The target was a DUF5082 domain-containing protein from Enterococcus, possibly a single domain of it: MGTVEKQRKLQDLEEQFYQNKRQIHRQQEEIDHQLVNFRKETGQLVQKIMYLTKNDHWDSRQFYHQMEAIDRNLIHTAQNYARQLEEKEQELTRSYRKETERINETNY

The starting binder was a 114-residue nanobody: QVQLVESGGGLVQAEGSLRLSCLVSGDISNVYWMGWYRQAPGKQREFVARIDSYGSTNYADSVRGRFTISKDNSKKTLYLQMGSLQPEDTAVYYCRLLASGIYWGQGTQVTVSS

A model of the two together, with the target as the first chain:
């Protein structure tokens, strides 16, 4: 068995695994930050529109309904993407463990 | 300022049940979702369950069918009902809130003995 070659392969594999895992976590954090910012900005916009139209005899029910639908669709989409990233991380971990075992069992 | 405090952890035998609670204090307006994560010794923190502001839930495959997430808005409390517990569920469980910011609790230990 080429001990130096096996150790190099395991180290390369580990480095790539943690790099990929860190990238997935950064993408998850970015989704969360963008959601927080979006709802904050959307809420401020709604308040401004209602203030600017307070003296108009305007039925605002359709506007609020549309804003709620946008928020619901965004949450649903973000939740689906977050789930996909979590599934990707689980598969990444499984692949890493399988390949680590294969390398440890290989005669070089 | 927002604080999350988990409780309800402990030692339980395999196939047992526990209910975790997460009490939220402070301004909790604009909640997107709340969730539970866990971290076993030597492992990275992993997703367990999430509930959004419209009541939709999502679970990790490893806990689906065994765990149930719920919330009580009047008590500002998030729950995780854990059933059919196995030694692999042993971890520190963290509550997480995505709202006007991103908040984590300090965690509660769950230990499942065989």
């Amino acid at each position: 068995m080429g001990t130096v070659e096996k150790q190099r392969k395991l180290q390369d594999l580990e480095e790539q695994f943690y790099q990929n895992k860190r990238q997935i976590h950064r993408q998850q954090e970015e989704i969360d930050h963008q959601l927080v910012n979006f709802r904050k900005e959307t809420g401020q916009l709604v308040q401004k529109i209602m203030y600017l139209t307070k003296n108009d005899h305007w039925d605002s029910r359709q506007f609020y309904h549309q804003m709620e639908a946008i928020d619901r669709n965004l949450i649903h989409t973000a939740q689906n993407y977050a789930r996909q990233l979590e599934e990707k991380e689980q598969e990444l971990t499984r692949s890493y463990r399988k390949e680590t075992e294969r390398i440890n069992e290989t005669n070089y | 300022q927002v604080q999350l405090v988990e409780s309800g952890g402990g030692l339980v035998q395999a196939e047992g049940s526990l209910r975790l609670s997460c009490l939220v204090s402070g301004d909790i307006s604009n909640v997107y979702w709340m969730g539970w994560y866990r971290q076993a010794p030597g492992k990275q923190r992993e997703f367990v369950a999430r509930i959004d502001s419209y009541g939709s839930t999502n679970y990790a495959d490893s806990v689906r069918g065994r765990f149930t997430i719920s919330k009580d808005n009047s008590k500002k409390t998030l729950y995780l009902q854990m059933g059919s517990l196995q030694p692999e569920d042993t971890a520190v469980y963290y509550c997480r809130l995505l709202a006007s910011g991103i908040y984590w609790g300090q965690g509660t230990q769950v230990t499942v003995s065989s």

The site examined was a helical face of the target, mixing charged and polar side chains with hydrophobic ones such as Leu35, Val36 and Ile75. Nothing was measured in an experiment; all structures and effects on binding were computed predictions. Nanobody residues were numbered sequentially, without an antibody scheme. Each variant was built on and compared with the best design so far, called the template. The first template could not be placed reliably on the target.

## Variant 1: N58S

Binder Asn58, in CDR2, had no assignable contacts and became serine. The score was essentially unchanged, and the template stayed. The placement remained uncertain.

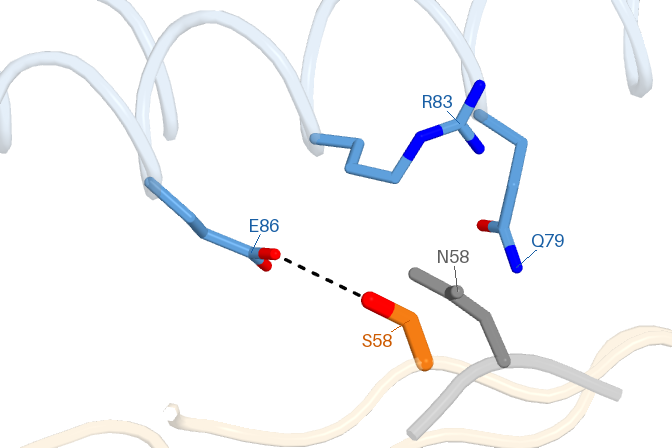
N58S near target Gln79, Arg83 and Glu86, with the old side chain gray, the new one orange and target residues blue. Each close-up shows one of several predicted models, with close polar atoms joined by dashes; some don't hold up in repeat predictions, and the text doesn't count them.

## Variant 2: Y54H

Histidine replaced CDR2 Tyr54, whose partners were likewise unknown. This variant was inferior by the score. With neither model dependable, contacts could not explain why.

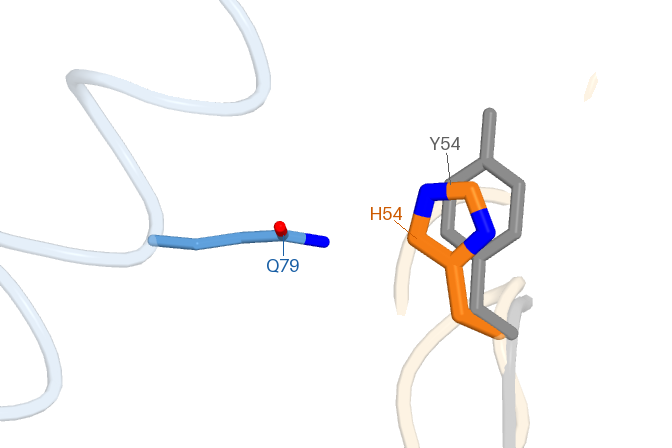
Y54H near target Gln79, with the old binder overlaid on the new pose.

## Variant 3: Y32D and I102T

Binder Tyr32 in CDR1 and Ile102 in CDR3, both without established contacts, became more polar residues. The score judged the pair inferior. No reliable pose emerged, and neither replacement could be singled out.

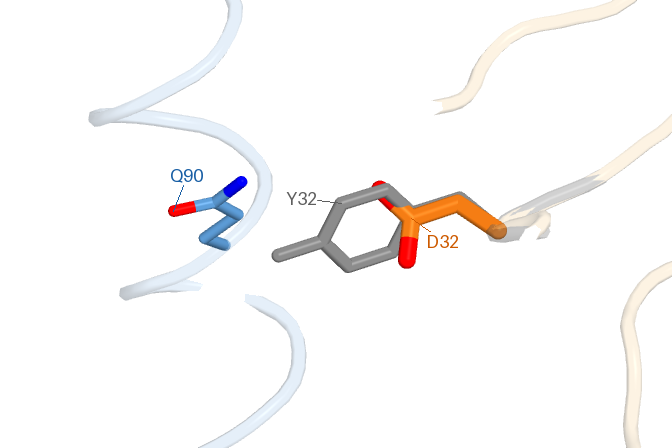
Y32D near target Gln90, with the old binder overlaid on the new pose.

## Variant 4: N30Q and N58Q

Binder Asn30 (CDR1) and Asn58, with no known partners, were each lengthened by a methylene. The variant scored about level with the template, which was retained. The binding mode stayed unresolved.

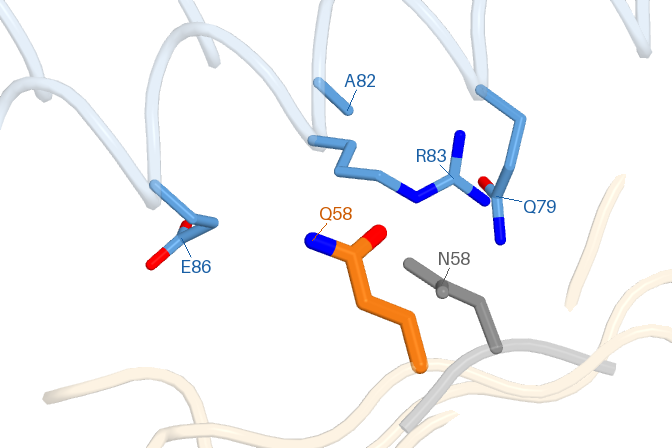
N58Q near target Gln79, Ala82, Arg83 and Glu86.

## Variant 5: Y32I

Binder Tyr32, still without defined contacts, became isoleucine. By the score this was far superior, and it became the template. A credible pose appeared, with Ile32 against target Leu35, Val36, Arg39 and Ile75. A branched aliphatic side chain probably fitted this largely hydrophobic patch better than a bulky phenol.

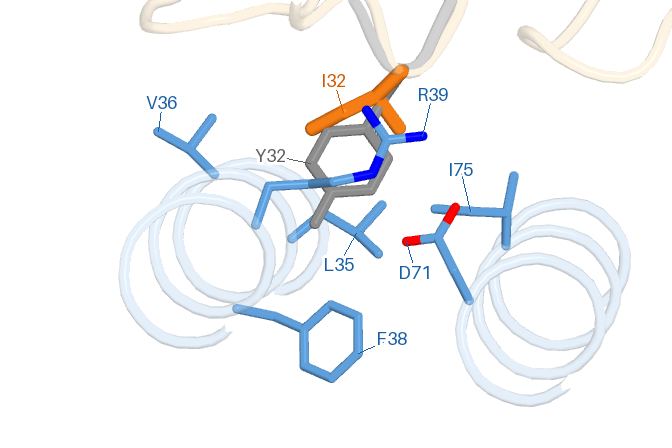
Y32I among target Leu35, Val36, Phe38, Arg39, Asp71 and Ile75.

## Variant 6: S56I and L98N

The replacements fell on CDR2 Ser56, which grazed target His76 and Gln79, and CDR3 Leu98, which lay against target Asp32, Leu35 and Val36. The result was far inferior by the score. Ile56 only brushed Gln79, while Asn98 traded hydrophobic packing for a hydrogen bond to Asp32. Despite new contacts with target Glu29 and His33, binder Ser53 lost its hydrogen bond to target Arg39. Stripping the cover from Leu35 and Val36 was a plausible cause, though not an isolated one.

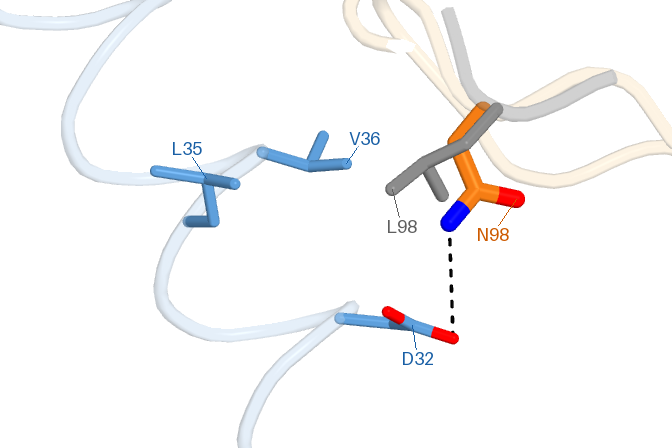
L98N beside target Asp32, Leu35 and Val36.

## Variant 7: S53D and A99S

CDR2 Ser53, hydrogen-bonded to target Arg39, became aspartate, and CDR3 Ala99, at the edge of target Val36, became serine. The pair proved superior by the score, and both entered the template. Asp53 formed a salt bridge with Arg39, whereas Ser99 remained peripheral. Charge pairing was the likelier contributor, although neither replacement was tested alone.

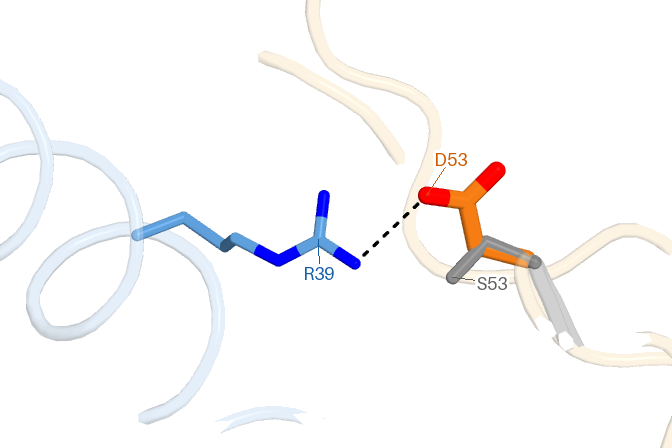
S53D beside target Arg39.

## Variant 8: D52V and S99K

Valine replaced CDR2 Asp52, which touched target Ile75 and hydrogen-bonded to Gln79, and lysine replaced binder Ser99 near target Val36. The score rated this far inferior. The pose became unreliable, perhaps because valine could not make the hydrogen bond, though the added lysine may also have mattered.

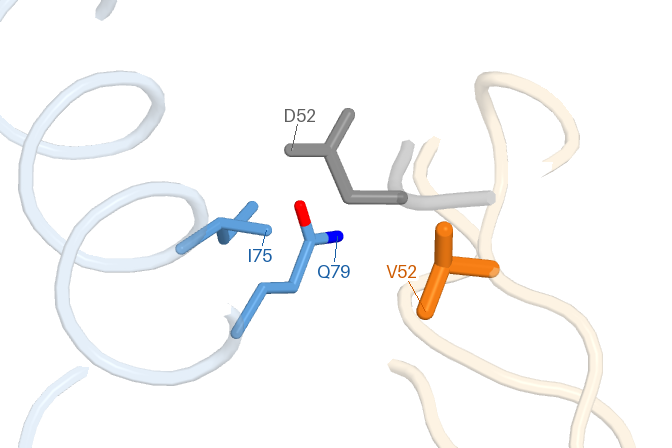
D52V near target Ile75 and Gln79.

## Variant 9: S99Y and I102S

Binder Ser99, just reaching target Val36, became tyrosine, and Ile102, resting on target Asp32, became serine. The score barely moved, so the template stood. Tyr99 stayed marginal and Ser102 had no lasting contact. Binder Asp53 gained packing on target Arg39, while binder Val31 lost its backbone hydrogen bond to that residue. Both replaced positions seemed fairly tolerant.

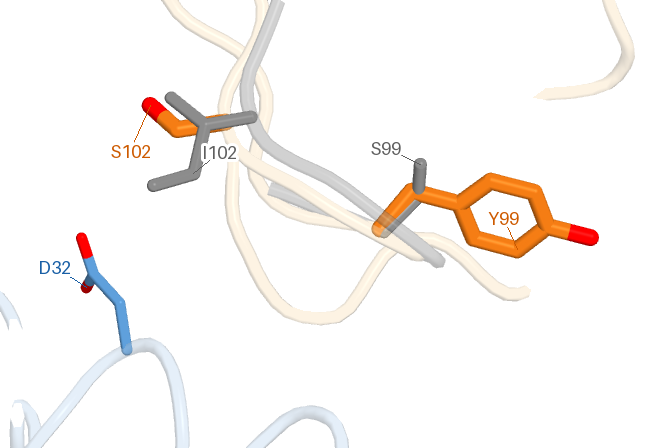
I102S and S99Y, with target Asp32.

## Variant 10: R50N

CDR2 Arg50, which lay along target Gln79 and formed a salt bridge with Glu86, became asparagine. This single replacement was far inferior by the score. The binder could no longer be placed reliably, suggesting that arginine's reach and positive charge anchored it.

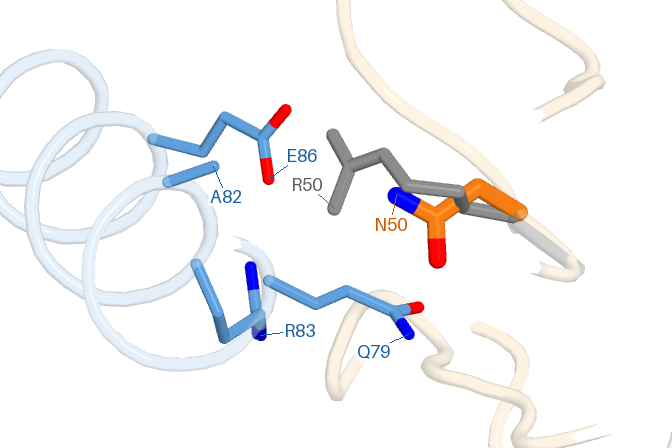
R50N, overlaid on the earlier pose, near target Gln79, Ala82, Arg83 and Glu86.

## Variant 11: I32V and R96S

Binder Ile32, on target Leu35, Val36, Arg39 and Ile75, was shortened to valine. CDR3 Arg96, salt-bridged to target Asp32, became serine. Together they scored as far inferior. Val32 no longer reached Val36, Ser96 had no stable partner, and binder Asp52 lost its hydrogen bond to target Gln79. Thinner packing and the missing charge pair could both have contributed.

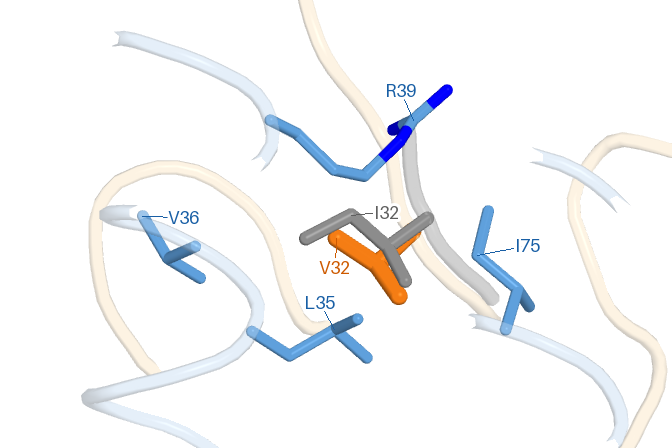
I32V among target Leu35, Val36, Arg39 and Ile75.

## Variant 12: T57N and L98D

CDR2 Thr57, which skimmed target Gln79, became asparagine, and binder Leu98, on target Asp32, Leu35 and Val36, became aspartate. A far inferior score followed. No dependable pose remained. A carboxylate beside an acid and two hydrophobic residues was probably unfavorable, consistent with variant 6, though again a second replacement was present.

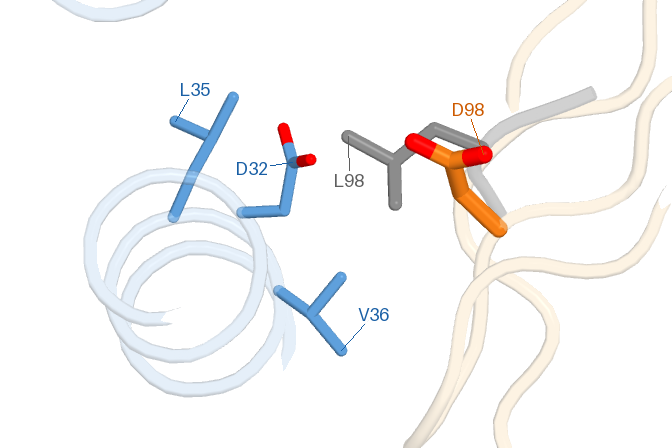
L98D near target Asp32, Leu35 and Val36.

## Variant 13: W33F and N58G

CDR1 Trp33, spanning target Ile31, Leu35, Ala78 and Gln79, became phenylalanine. Binder Asn58, now against target Gln79 and Arg83, became glycine. The variant was far inferior by the score. Phe33 picked up Ile75 but missed Ile31 and Ala78, Gly58 made no steady contact, and binder Ile102 left target Asp32. Both smaller residues presumably covered the target less well.

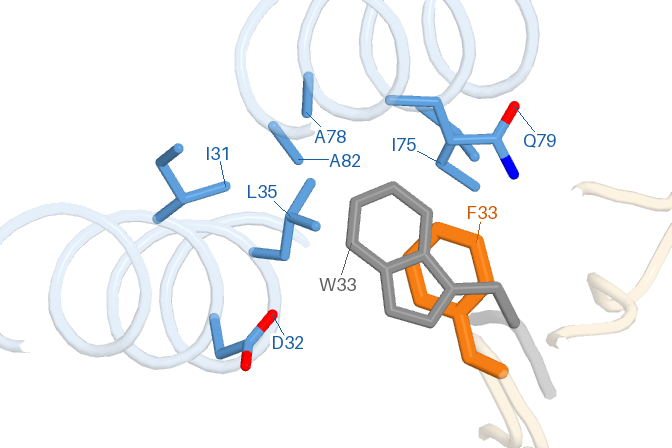
W33F among target Ile31, Asp32, Leu35, Ile75, Ala78, Gln79 and Ala82.

## Variant 14: D52N and Y54W

Binder Asp52, contacting target Ile75 and Gln79, became asparagine. Tryptophan replaced Tyr54, which packed against target Glu68, Asp71 and Arg72 and hydrogen-bonded to Asp71. The score placed this far below the template. Asn52 kept the hydrogen bond to Gln79, but Trp54 touched only Arg72 and Ile75. Although some packing was gained elsewhere, the bonds from binder Asp53 to target Arg39 and binder Gln44 to target Lys21 disappeared. The larger ring may have disturbed the loop's fit.

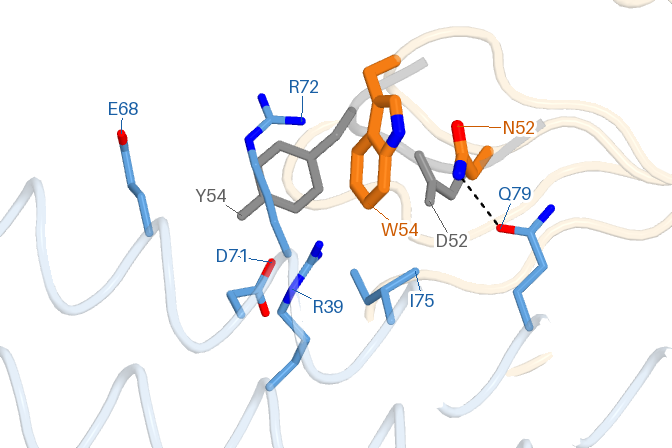
Y54W and D52N near target Arg39, Glu68, Asp71, Arg72, Ile75 and Gln79.

## Variant 15: Y54T

Binder Tyr54, with its contacts to target Glu68, Asp71 and Arg72, was replaced alone by threonine. This was far inferior by the score. Thr54 found no steady partner and the pose shifted: binder framework residues 44 to 46 engaged target Lys21, Arg22 and His25, while CDR1 lost contacts with target Val36, Arg39 and Ile75. Tyrosine's ring and distant hydroxyl apparently helped hold the orientation.

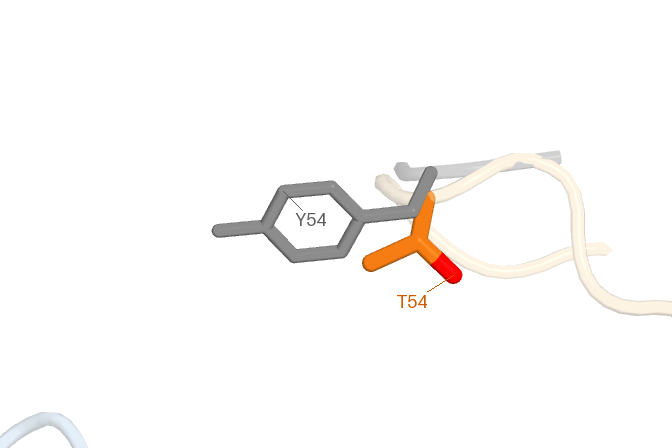
Y54T, with the old binder overlaid on the new pose and no target residue near enough to draw.

## Variant 16: N30H and Y54W

Binder Asn30, in slight contact with target Arg39, became histidine, and Tyr54, bonded to target Asp71, became tryptophan. By the score, the combination was far inferior. The placement turned uncertain. The histidine's share was unknown, but every variant lacking Tyr54 had fared worse, suggesting a specific need for tyrosine.

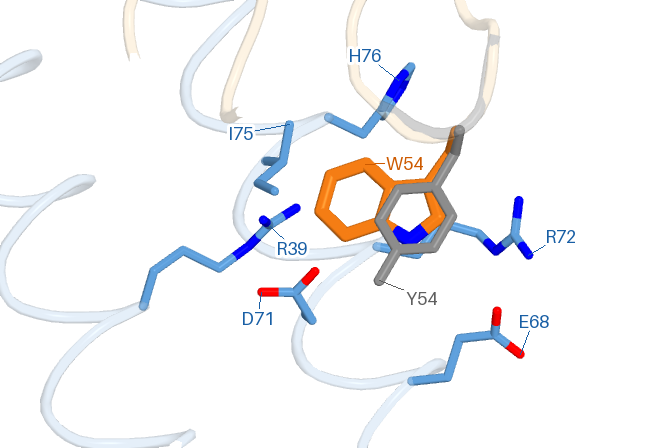
Y54W, overlaid on the earlier pose, near target Arg39, Glu68, Asp71, Arg72, Ile75 and His76.

## Variant 17: V31I and I102V

CDR1 Val31, whose backbone hydrogen-bonded to target Arg39, became isoleucine, and binder Ile102, on target Asp32, became valine. The pair was superior by the score and became the template. Both contacts persisted, and binder Trp33 additionally reached target Ala82. A subtle repacking was possible, but the contacts did not clearly explain the gain.

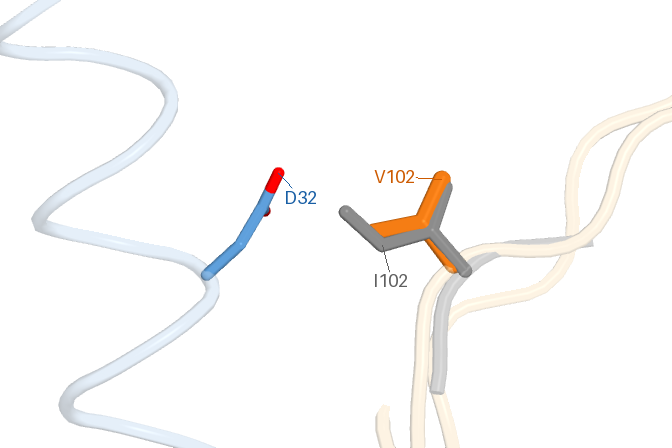
I102V beside target Asp32.

## The resulting design

The best design carried V31I, Y32I, S53D, A99S and I102V. It was far superior to the start by the score, with a confidently predicted interface.

Its sequence was: QVQLVESGGGLVQAEGSLRLSCLVSGDISNIIWMGWYRQAPGKQREFVARIDDYGSTNYADSVRGRFTISKDNSKKTLYLQMGSLQPEDTAVYYCRLLSSGVYWGQGTQVTVSS

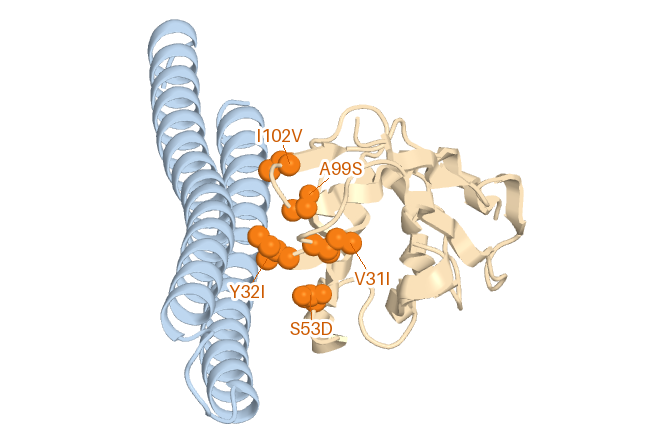
The final complex, with the target pale blue, the binder pale orange and side chains differing from the start as orange spheres.

## What the target favored

The predictions favored hydrophobic cover over target Leu35, Val36 and Ile75, led by isoleucine at binder position 32 and supported by Trp33 and Leu98. Around this patch they favored complementary charges: binder Arg50 with target Glu86, Asp53 with target Arg39, and Arg96 with target Asp32. Binder Tyr54 supplied a ring and a hydrogen bond to target Asp71, while binder Asp52 and Asn58 hydrogen-bonded to target Gln79.

Single replacements supported Ile32, Arg50 and Tyr54 most directly; the other preferences rested on paired changes. Binder positions 99 and 102 appeared more permissive. The predictions argued against shrinking the hydrophobic residues at 32 and 33, putting polar groups at 98, removing either salt-bridging arginine, or exchanging Tyr54, even for another aromatic residue.